A tryptophan on a helix is the most distinctive residue of this site on the target, a KTSC domain-containing protein from an unclassified Novosphingobium. The binder is a nanobody, numbered sequentially along its chain rather than by an antibody convention. All structures and binding effects described here come from computation, not from experiment.

Target sequence: MLILGSSAIHAVKYDARSLVLTIWFQHGARGYDYFGVPQWVYDGLINAPSKGTYFNAFIKNQYRVAG

Starting nanobody: QVQLQESGGGLVQAGGSLRLSCAASGRTSSIKGTGWFRQAPGKEREFVATIVRLADLTYYTDSVKGRFTISRDNAKNTVYLQMNSLKPDDTAVYYCAAFSPSALNPDEESGYQYWGQGTQVTVSS

Computed backbone of the complex, before any changes:
Amino acid sequence: MLILGSSAIHAVKYDARSLVLTIWFQHGARGYDYFGVPQWVYDGLINAPSKGTYFNAFIKNQYRVAG
Amino acid sequence: QVQLQESGGGLVQAGGSLRLSCAASGRTSSIKGTGWFRQAPGKEREFVATIVRLADLTYYTDSVKGRFTISRDNAKNTVYLQMNSLKPDDTAVYYCAAFSPSALNPDEESGYQYWGQGTQVTVSS
């Protein structure tokens, strides 16, 4: 679990073997699992100046999700 | 619909430099990354470099690391490839390419939906 200094995203966890990205949003109690997320998409989230803007453009509505 | 136009190719002596430009037009807001591929005579097209939009993230094939730099001017919707310390082995047609849906890997050409016509780079001894 990696804590992010982002106003939109509290924390993330990435499993590169299963390609599962888990996101805990600010003000949310549960994590959401995004399936089939390639390593470079996760790397982009970590390296984005605005993690919320990146999430909306690259992740939101683009991968199967369970929460 | 996105159109890509390369420019900046030409003939240069070994050790020299060139800067390639890739200007994008059309519905460019959907582009998630832009990169360069190259094809030498008799060889398969190979990945060179890619820059990911909205992230501080670039990728390079090993043979160009430290010599080539990819960059983006958001105001002009243009991606640049600065090529320094050029070698005869860099001789190829260079293609600009862009992807809109997320690709599995940014170094795989099958993930790129938009392509330019190519610009020739020739490096002489």

In the starting model, that tryptophan, target Trp40, is surrounded by binder Val52 and Tyr59 from CDR2 and Phe99, Ser102 and Pro106 from CDR3. Binder residues 54 to 57 lie along the neighbouring helical surface, and Lys32 of CDR1 rests against target Phe58. This design is the first running best.

## Variant 1: positions 102 to 104

With p.Ser102Ile, p.Ala103Pro and p.Leu104Arg, predicted binding is tighter than for the running best. Binder Ile102 gives up the serine's hydrogen bond to target Tyr63, but spans target Trp40 and Phe58. Binder Pro103 adds packing against that tryptophan, and the backbone hydrogen bonds from positions 103 and 104 to it persist. Fuller nonpolar cover of the aromatic rings may explain the gain, although no replacement is tested alone. All three are carried forward.

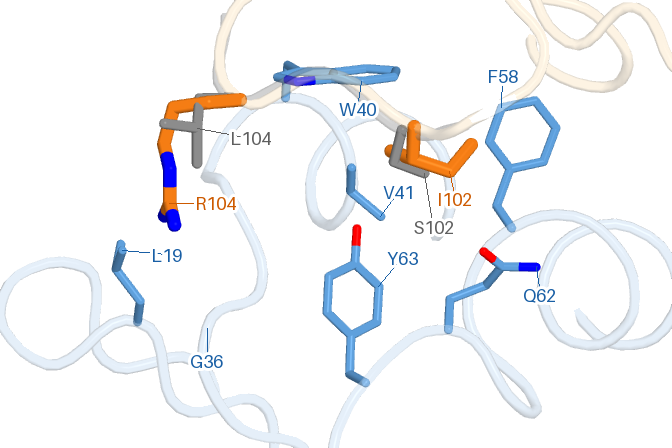
Replacements p.Ser102Ile and p.Leu104Arg near target Trp40, Phe58 and Tyr63, with old side chains gray, new ones orange and target residues blue. These views use one predicted model apiece and draw its polar contacts as dashes; the text follows the consensus of the predictions, so the two can differ.

## Variant 2: positions 53, 55 and 57

The binder is changed by p.Arg53Gly, p.Ala55Ser and p.Leu57Val, and modelled binding is severely impaired. The contacts offer little explanation: binder Ser55 adds target Ala48, and binder Val57 reaches target Gly44 and Asn47 as well as Asp43. Binder Arg53 only grazes the target, but glycine in its place may make CDR2 too flexible. The variant is dropped.

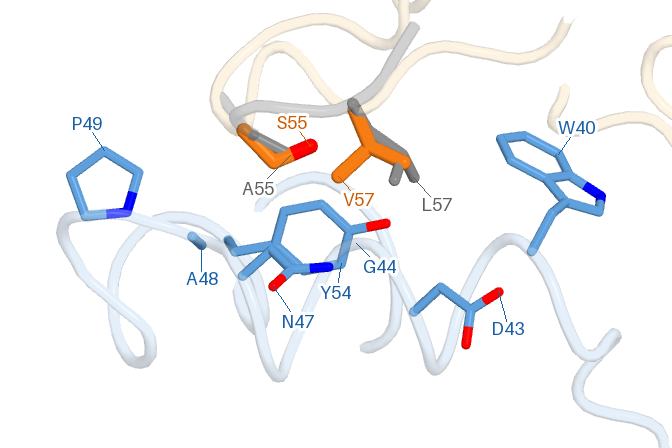
Replacements p.Ala55Ser and p.Leu57Val beside target Asp43, Gly44, Asn47 and Ala48.

## Variant 3: positions 33 and 55

The pair p.Gly33Ala and p.Ala55Ser is predicted to enhance affinity over the running best. Binder Ser55, small enough to lie close to the helix, keeps target Gly44 and Tyr54 and again adds Ala48. Elsewhere, binder Leu54 gains target Tyr54, and binder Ile102 gains target Gln62. Position 33 has no persistent contact before or after, so any contribution is probably indirect. Both replacements are retained, and the result suggests that serine alone does not account for variant 2.

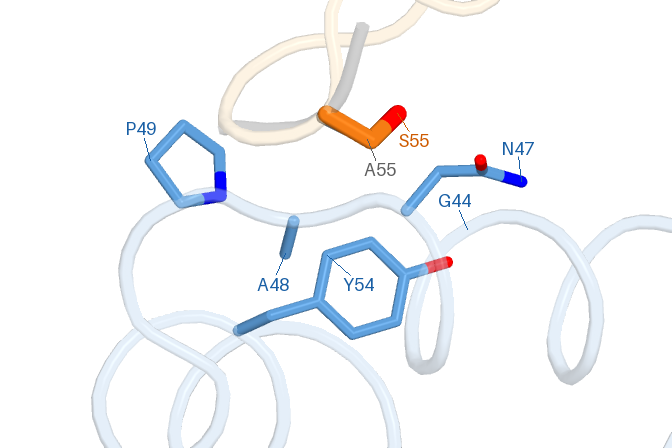
Replacement p.Ala55Ser among target Gly44, Ala48 and Tyr54.

## Variant 4: positions 32, 53 and 59

Versus the running best, the variant with p.Lys32Met, p.Arg53Met and p.Tyr59Phe is expected to be the weaker binder. Binder Met32 preserves the lysine's packing against target Ala57 and Phe58, Met53 stays peripheral, and Phe59 engages target Trp40 more fully. Binder Leu57, however, loses target Asn47. That loss or the removal of two positive charges could matter, but the cause is unresolved. The running best stands.

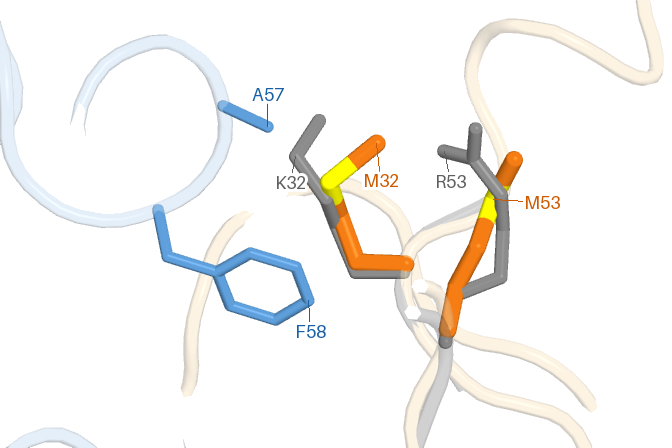
Replacements p.Lys32Met and p.Arg53Met with target Ala57 and Phe58.

## Variant 5: position 105

With p.Asn105Leu, predicted binding is about the same as for the running best. Either side chain only brushes target Trp40, so the added hydrophobicity presumably has little to cover. Binder Ser55 and Asp56 gain hydrogen bonds to the target backbone while binder Leu54 loses target Tyr54, with no apparent net benefit. The binder keeps Asn105.

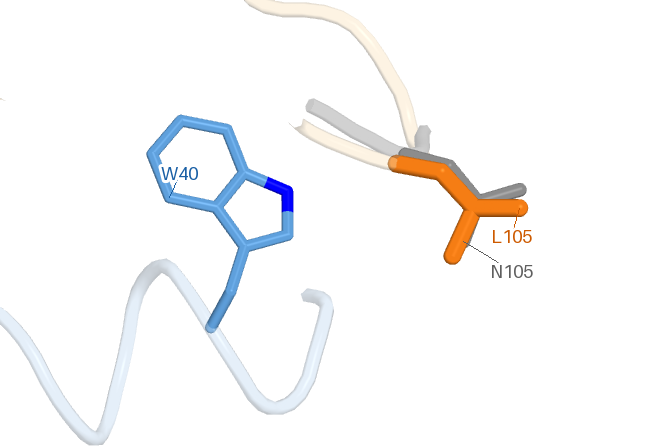
Replacement p.Asn105Leu near target Trp40.

## Variant 6: positions 32, 99 and 105

The binder receives p.Lys32Tyr, p.Phe99Ile and p.Asn105Met, and a large computed impairment follows. The complex cannot be modelled reliably, so the new contacts are unknown. In the running best, binder Lys32 meets target Ala57 and Phe58, and binder Phe99 meets target Trp40. A bulky ring at the former position or a β-branched chain at the latter might disturb that fit. Nothing is carried forward.

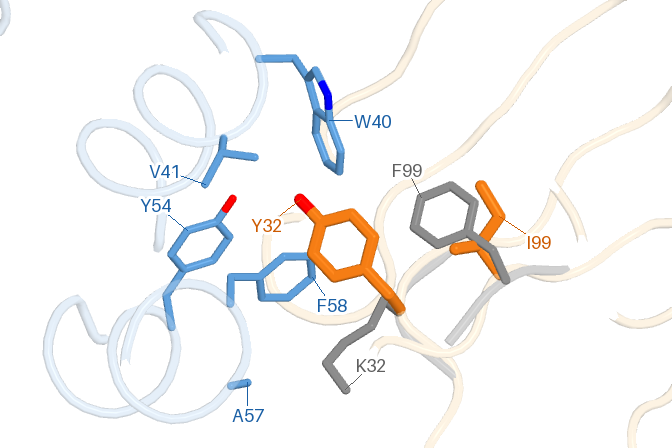
Replacements p.Lys32Tyr and p.Phe99Ile, superposed on the earlier pose, with target Trp40, Ala57 and Phe58.

## Variant 7: positions 32 and 106

Together, p.Lys32Met and p.Pro106Trp are predicted to reduce affinity sharply relative to the running best. No dependable pose emerges. Binder Pro106 ordinarily sets a compact, rigid ring against target Trp40, and tryptophan could crowd that spot or reshape the loop. Methionine at 32, also present in variant 4, may share the responsibility. Both are discarded.

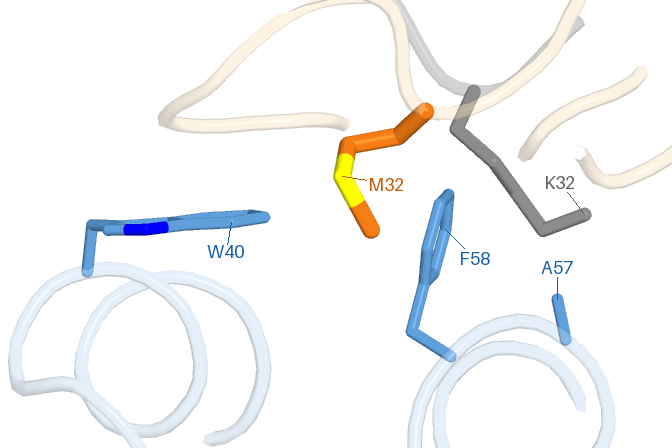
Replacement p.Lys32Met with target Trp40, Ala57 and Phe58.

## Variant 8: positions 53, 57 and 99

Against the running best, the variant with p.Arg53Ala, p.Leu57Pro and p.Phe99Gly is modelled as a far weaker binder. Its placement on the target is uncertain. It lacks the leucine that lies across target Asp43, Gly44 and Asn47 and the ring that meets target Trp40, while proline and glycine may also distort the backbone. The running best is unchanged.

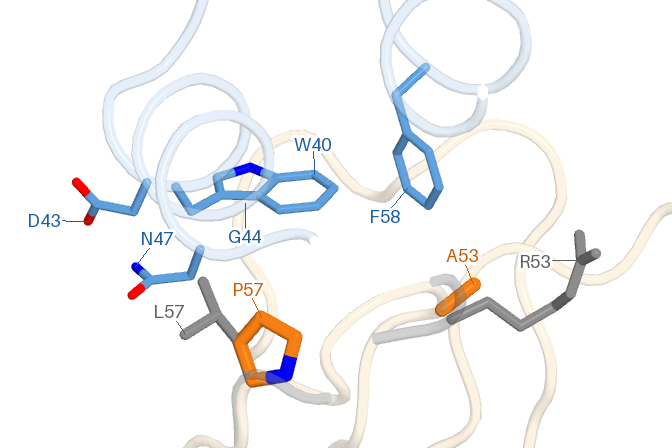
Replacements p.Leu57Pro and p.Arg53Ala, superposed on the earlier pose, with target Asp43, Gly44, Asn47 and Phe58.

## Variant 9: position 99

With p.Phe99Arg alone, predicted binding is much looser than for the running best. Whereas phenylalanine packs against target Trp40, arginine scarcely meets it, and binder Lys32 loses target Ala57. Arginine can stack on aromatic rings, but here it seems to bring a charge into a nonpolar setting without compensating contact. It is not adopted.

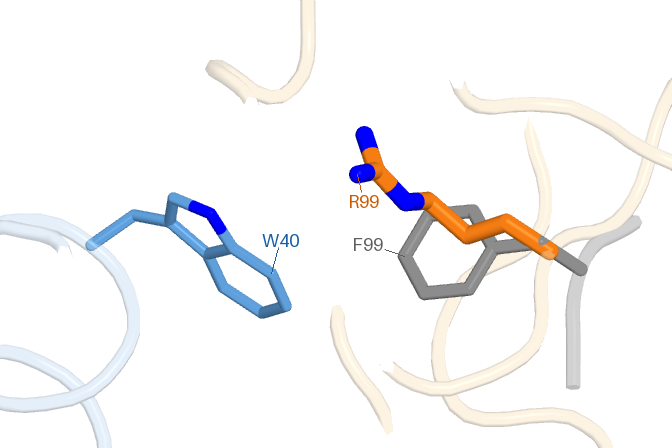
Replacement p.Phe99Arg beside target Trp40.

## Variant 10: position 99 again

The binder is changed by p.Phe99Met, and modelled binding is enhanced. Methionine maintains the packing against target Trp40, and binder Tyr59 now closes on that ring too. Binder Lys32, Leu54 and Leu57 lose target Ala57, Phe58 and Gly44, respectively. A flexible nonpolar chain plausibly improves the fit around the tryptophan enough to outweigh those losses. Met99 joins the running best.

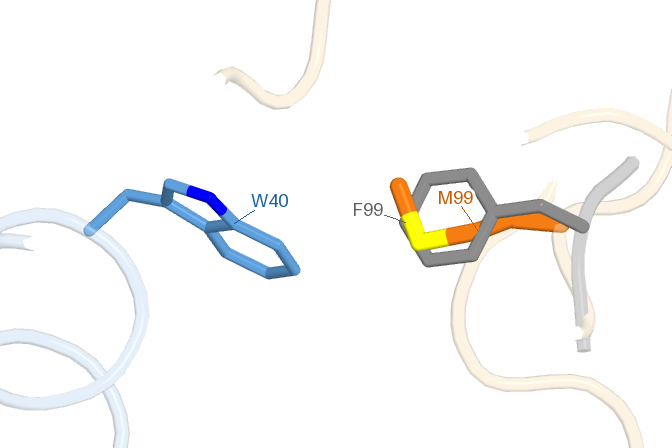
Replacement p.Phe99Met beside target Trp40.

## Variant 11: positions 54 and 57

Compared with the running best, p.Leu54Gln with p.Leu57Phe is predicted to reduce affinity greatly. Binder Gln54 keeps target Tyr54 but trades Thr53 for Phe58, and binder Phe57 keeps target Asp43 but loses Asn47. A polar amide and a rigid ring may follow this helical surface less well than the leucines, although their effects cannot be separated. Both leucines stay.

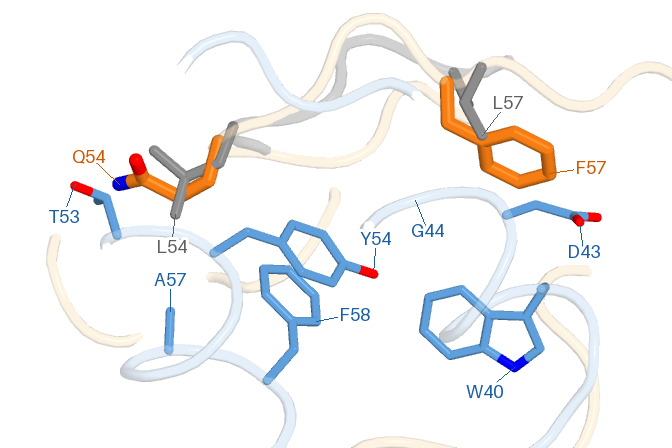
Replacements p.Leu54Gln and p.Leu57Phe with target Asp43, Thr53, Tyr54 and Phe58.

## Variant 12: positions 53 and 102

Versus the running best, the variant with p.Arg53Trp and p.Ile102Asn is expected to bind more weakly. Binder Ile102 packs against target Trp40, Phe58 and Gln62, whereas asparagine merely skims Gln62. Binder Val52 and Met99 also lose target Trp40, and position 53 remains marginal. Although other binder residues pick up target Phe58, the polar replacement probably loosens the nonpolar cluster. The variant is set aside.

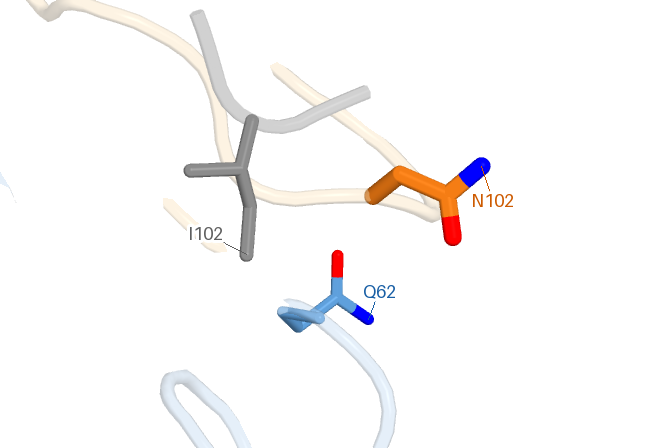
Replacement p.Ile102Asn near target Gln62, with the old binder superposed on the new pose.

## Variant 13: position 54

With p.Leu54Trp, computed binding is looser than for the running best. The new ring keeps target Thr53 and Tyr54 and adds Phe58, while binder Lys32 gains a hydrogen bond to the backbone of target Ala57. These contacts do not explain the decline, a reminder that touching more of the target need not mean fitting it better. Leucine is retained.

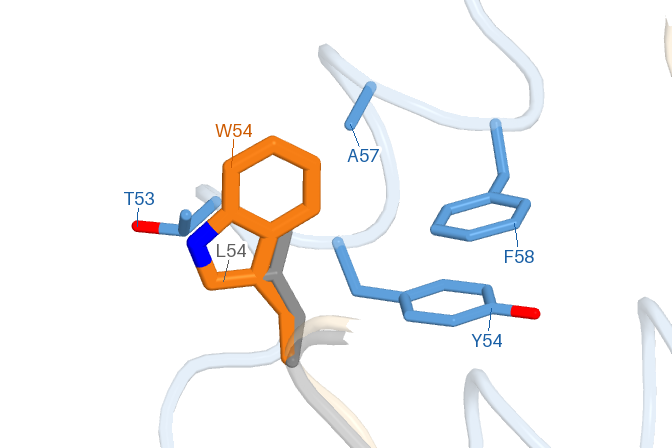
Replacement p.Leu54Trp among target Thr53, Tyr54, Ala57 and Phe58.

## Variant 14: positions 54, 57 and 106

The binder takes p.Leu54Gly, p.Leu57Val and p.Pro106Ile, and predicted binding suffers heavily. Binder Gly54 hardly reaches target Thr53, and binder Val57 shifts from target Asp43 and Asn47 to Ala48. Binder Ser55 loses target Gly44 and Ala48, and binder Val52 loses target Trp40. Because Ile106 of the binder still meets that tryptophan, disruption of CDR2 is the likelier cause. None of the three is kept.

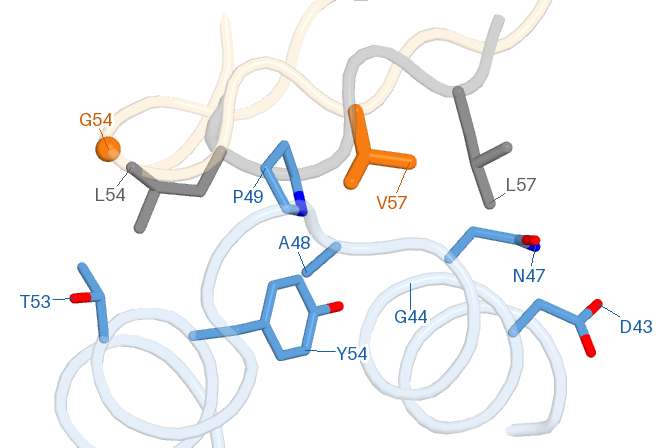
Replacements p.Leu57Val and p.Leu54Gly with target Asp43, Asn47, Ala48 and Thr53.

## Variant 15: positions 32, 57 and 104

The combination of p.Lys32Gly, p.Leu57His and p.Arg104Met is predicted to lower affinity far below that of the running best. Without a trustworthy pose, only the former contacts offer clues. Glycine removes the side chain resting on target Phe58, and histidine puts a polar ring where leucine meets target Asp43 and Asn47. Position 104 bonds through its backbone, so its role is harder to judge. The variant is dropped.

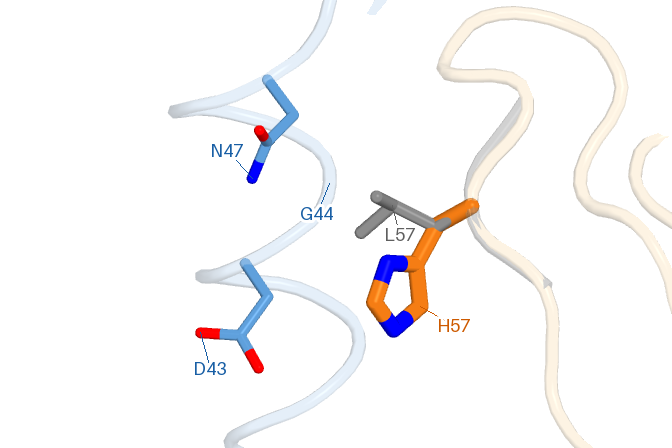
Replacement p.Leu57His, superposed on the earlier pose, with target Asp43, Gly44 and Asn47.

## Variant 16: positions 53 and 102 again

Relative to the running best, the variant with p.Arg53Met and p.Ile102Tyr is modelled as the weaker binder. As in variant 12, position 102 retains only a glancing contact with target Gln62, and binder Val52 and Met99 leave target Trp40. Similar changes with a small amide and a large ring suggest that isoleucine's aliphatic shape matters, although position 53 changes in both cases. Neither replacement is adopted.

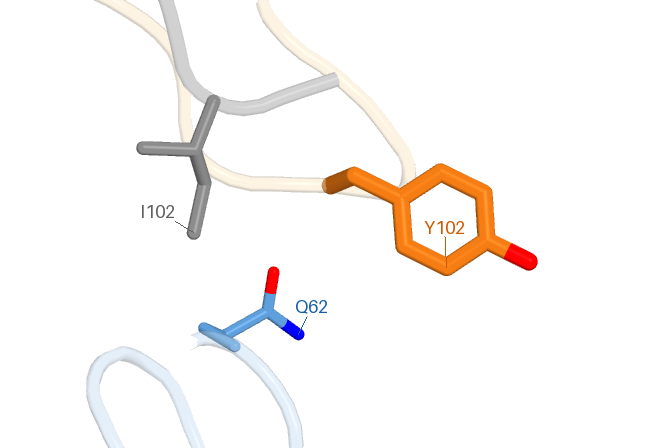
Replacement p.Ile102Tyr near target Gln62, with the old binder superposed on the new pose.

## The resulting design

The best design overall is variant 10, which accumulates p.Gly33Ala, p.Ala55Ser, p.Phe99Met, p.Ser102Ile, p.Ala103Pro and p.Leu104Arg. It is predicted to bind far better than the starting nanobody, through a confidently modelled interface.

Final sequence: QVQLQESGGGLVQAGGSLRLSCAASGRTSSIKATGWFRQAPGKEREFVATIVRLSDLTYYTDSVKGRFTISRDNAKNTVYLQMNSLKPDDTAVYYCAAMSPIPRNPDEESGYQYWGQGTQVTVSS

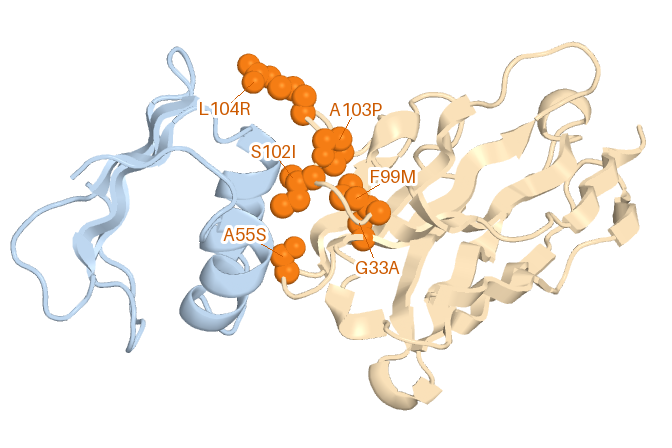
The whole final complex, with the target pale blue, the binder pale orange and side chains that differ from the start as orange spheres.

The predictions favor, above all, a close nonpolar enclosure of target Trp40, built from binder Val52, Tyr59, Met99, Ile102, Pro103 and Pro106 and supported by backbone hydrogen bonds from positions 103 and 104. The evidence is cleanest at binder position 99, where methionine outperforms phenylalanine and arginine fares far worse. At 102, isoleucine appears preferable to serine, asparagine or tyrosine, probably because it bridges target Trp40 and Phe58.

Along the adjoining helices, the favored binder has leucines at 54 and 57 and a small residue at 55, where serine succeeds in company with Ala33. It also keeps Lys32 against target Phe58, and Arg53 at the periphery. The clearest things to avoid are arginine at 99 and tryptophan at 54. Every variant that replaces binder Lys32, Arg53, Leu57 or Pro106 also loses predicted affinity, but always alongside other replacements, so preserving these residues is a precaution rather than a demonstrated requirement.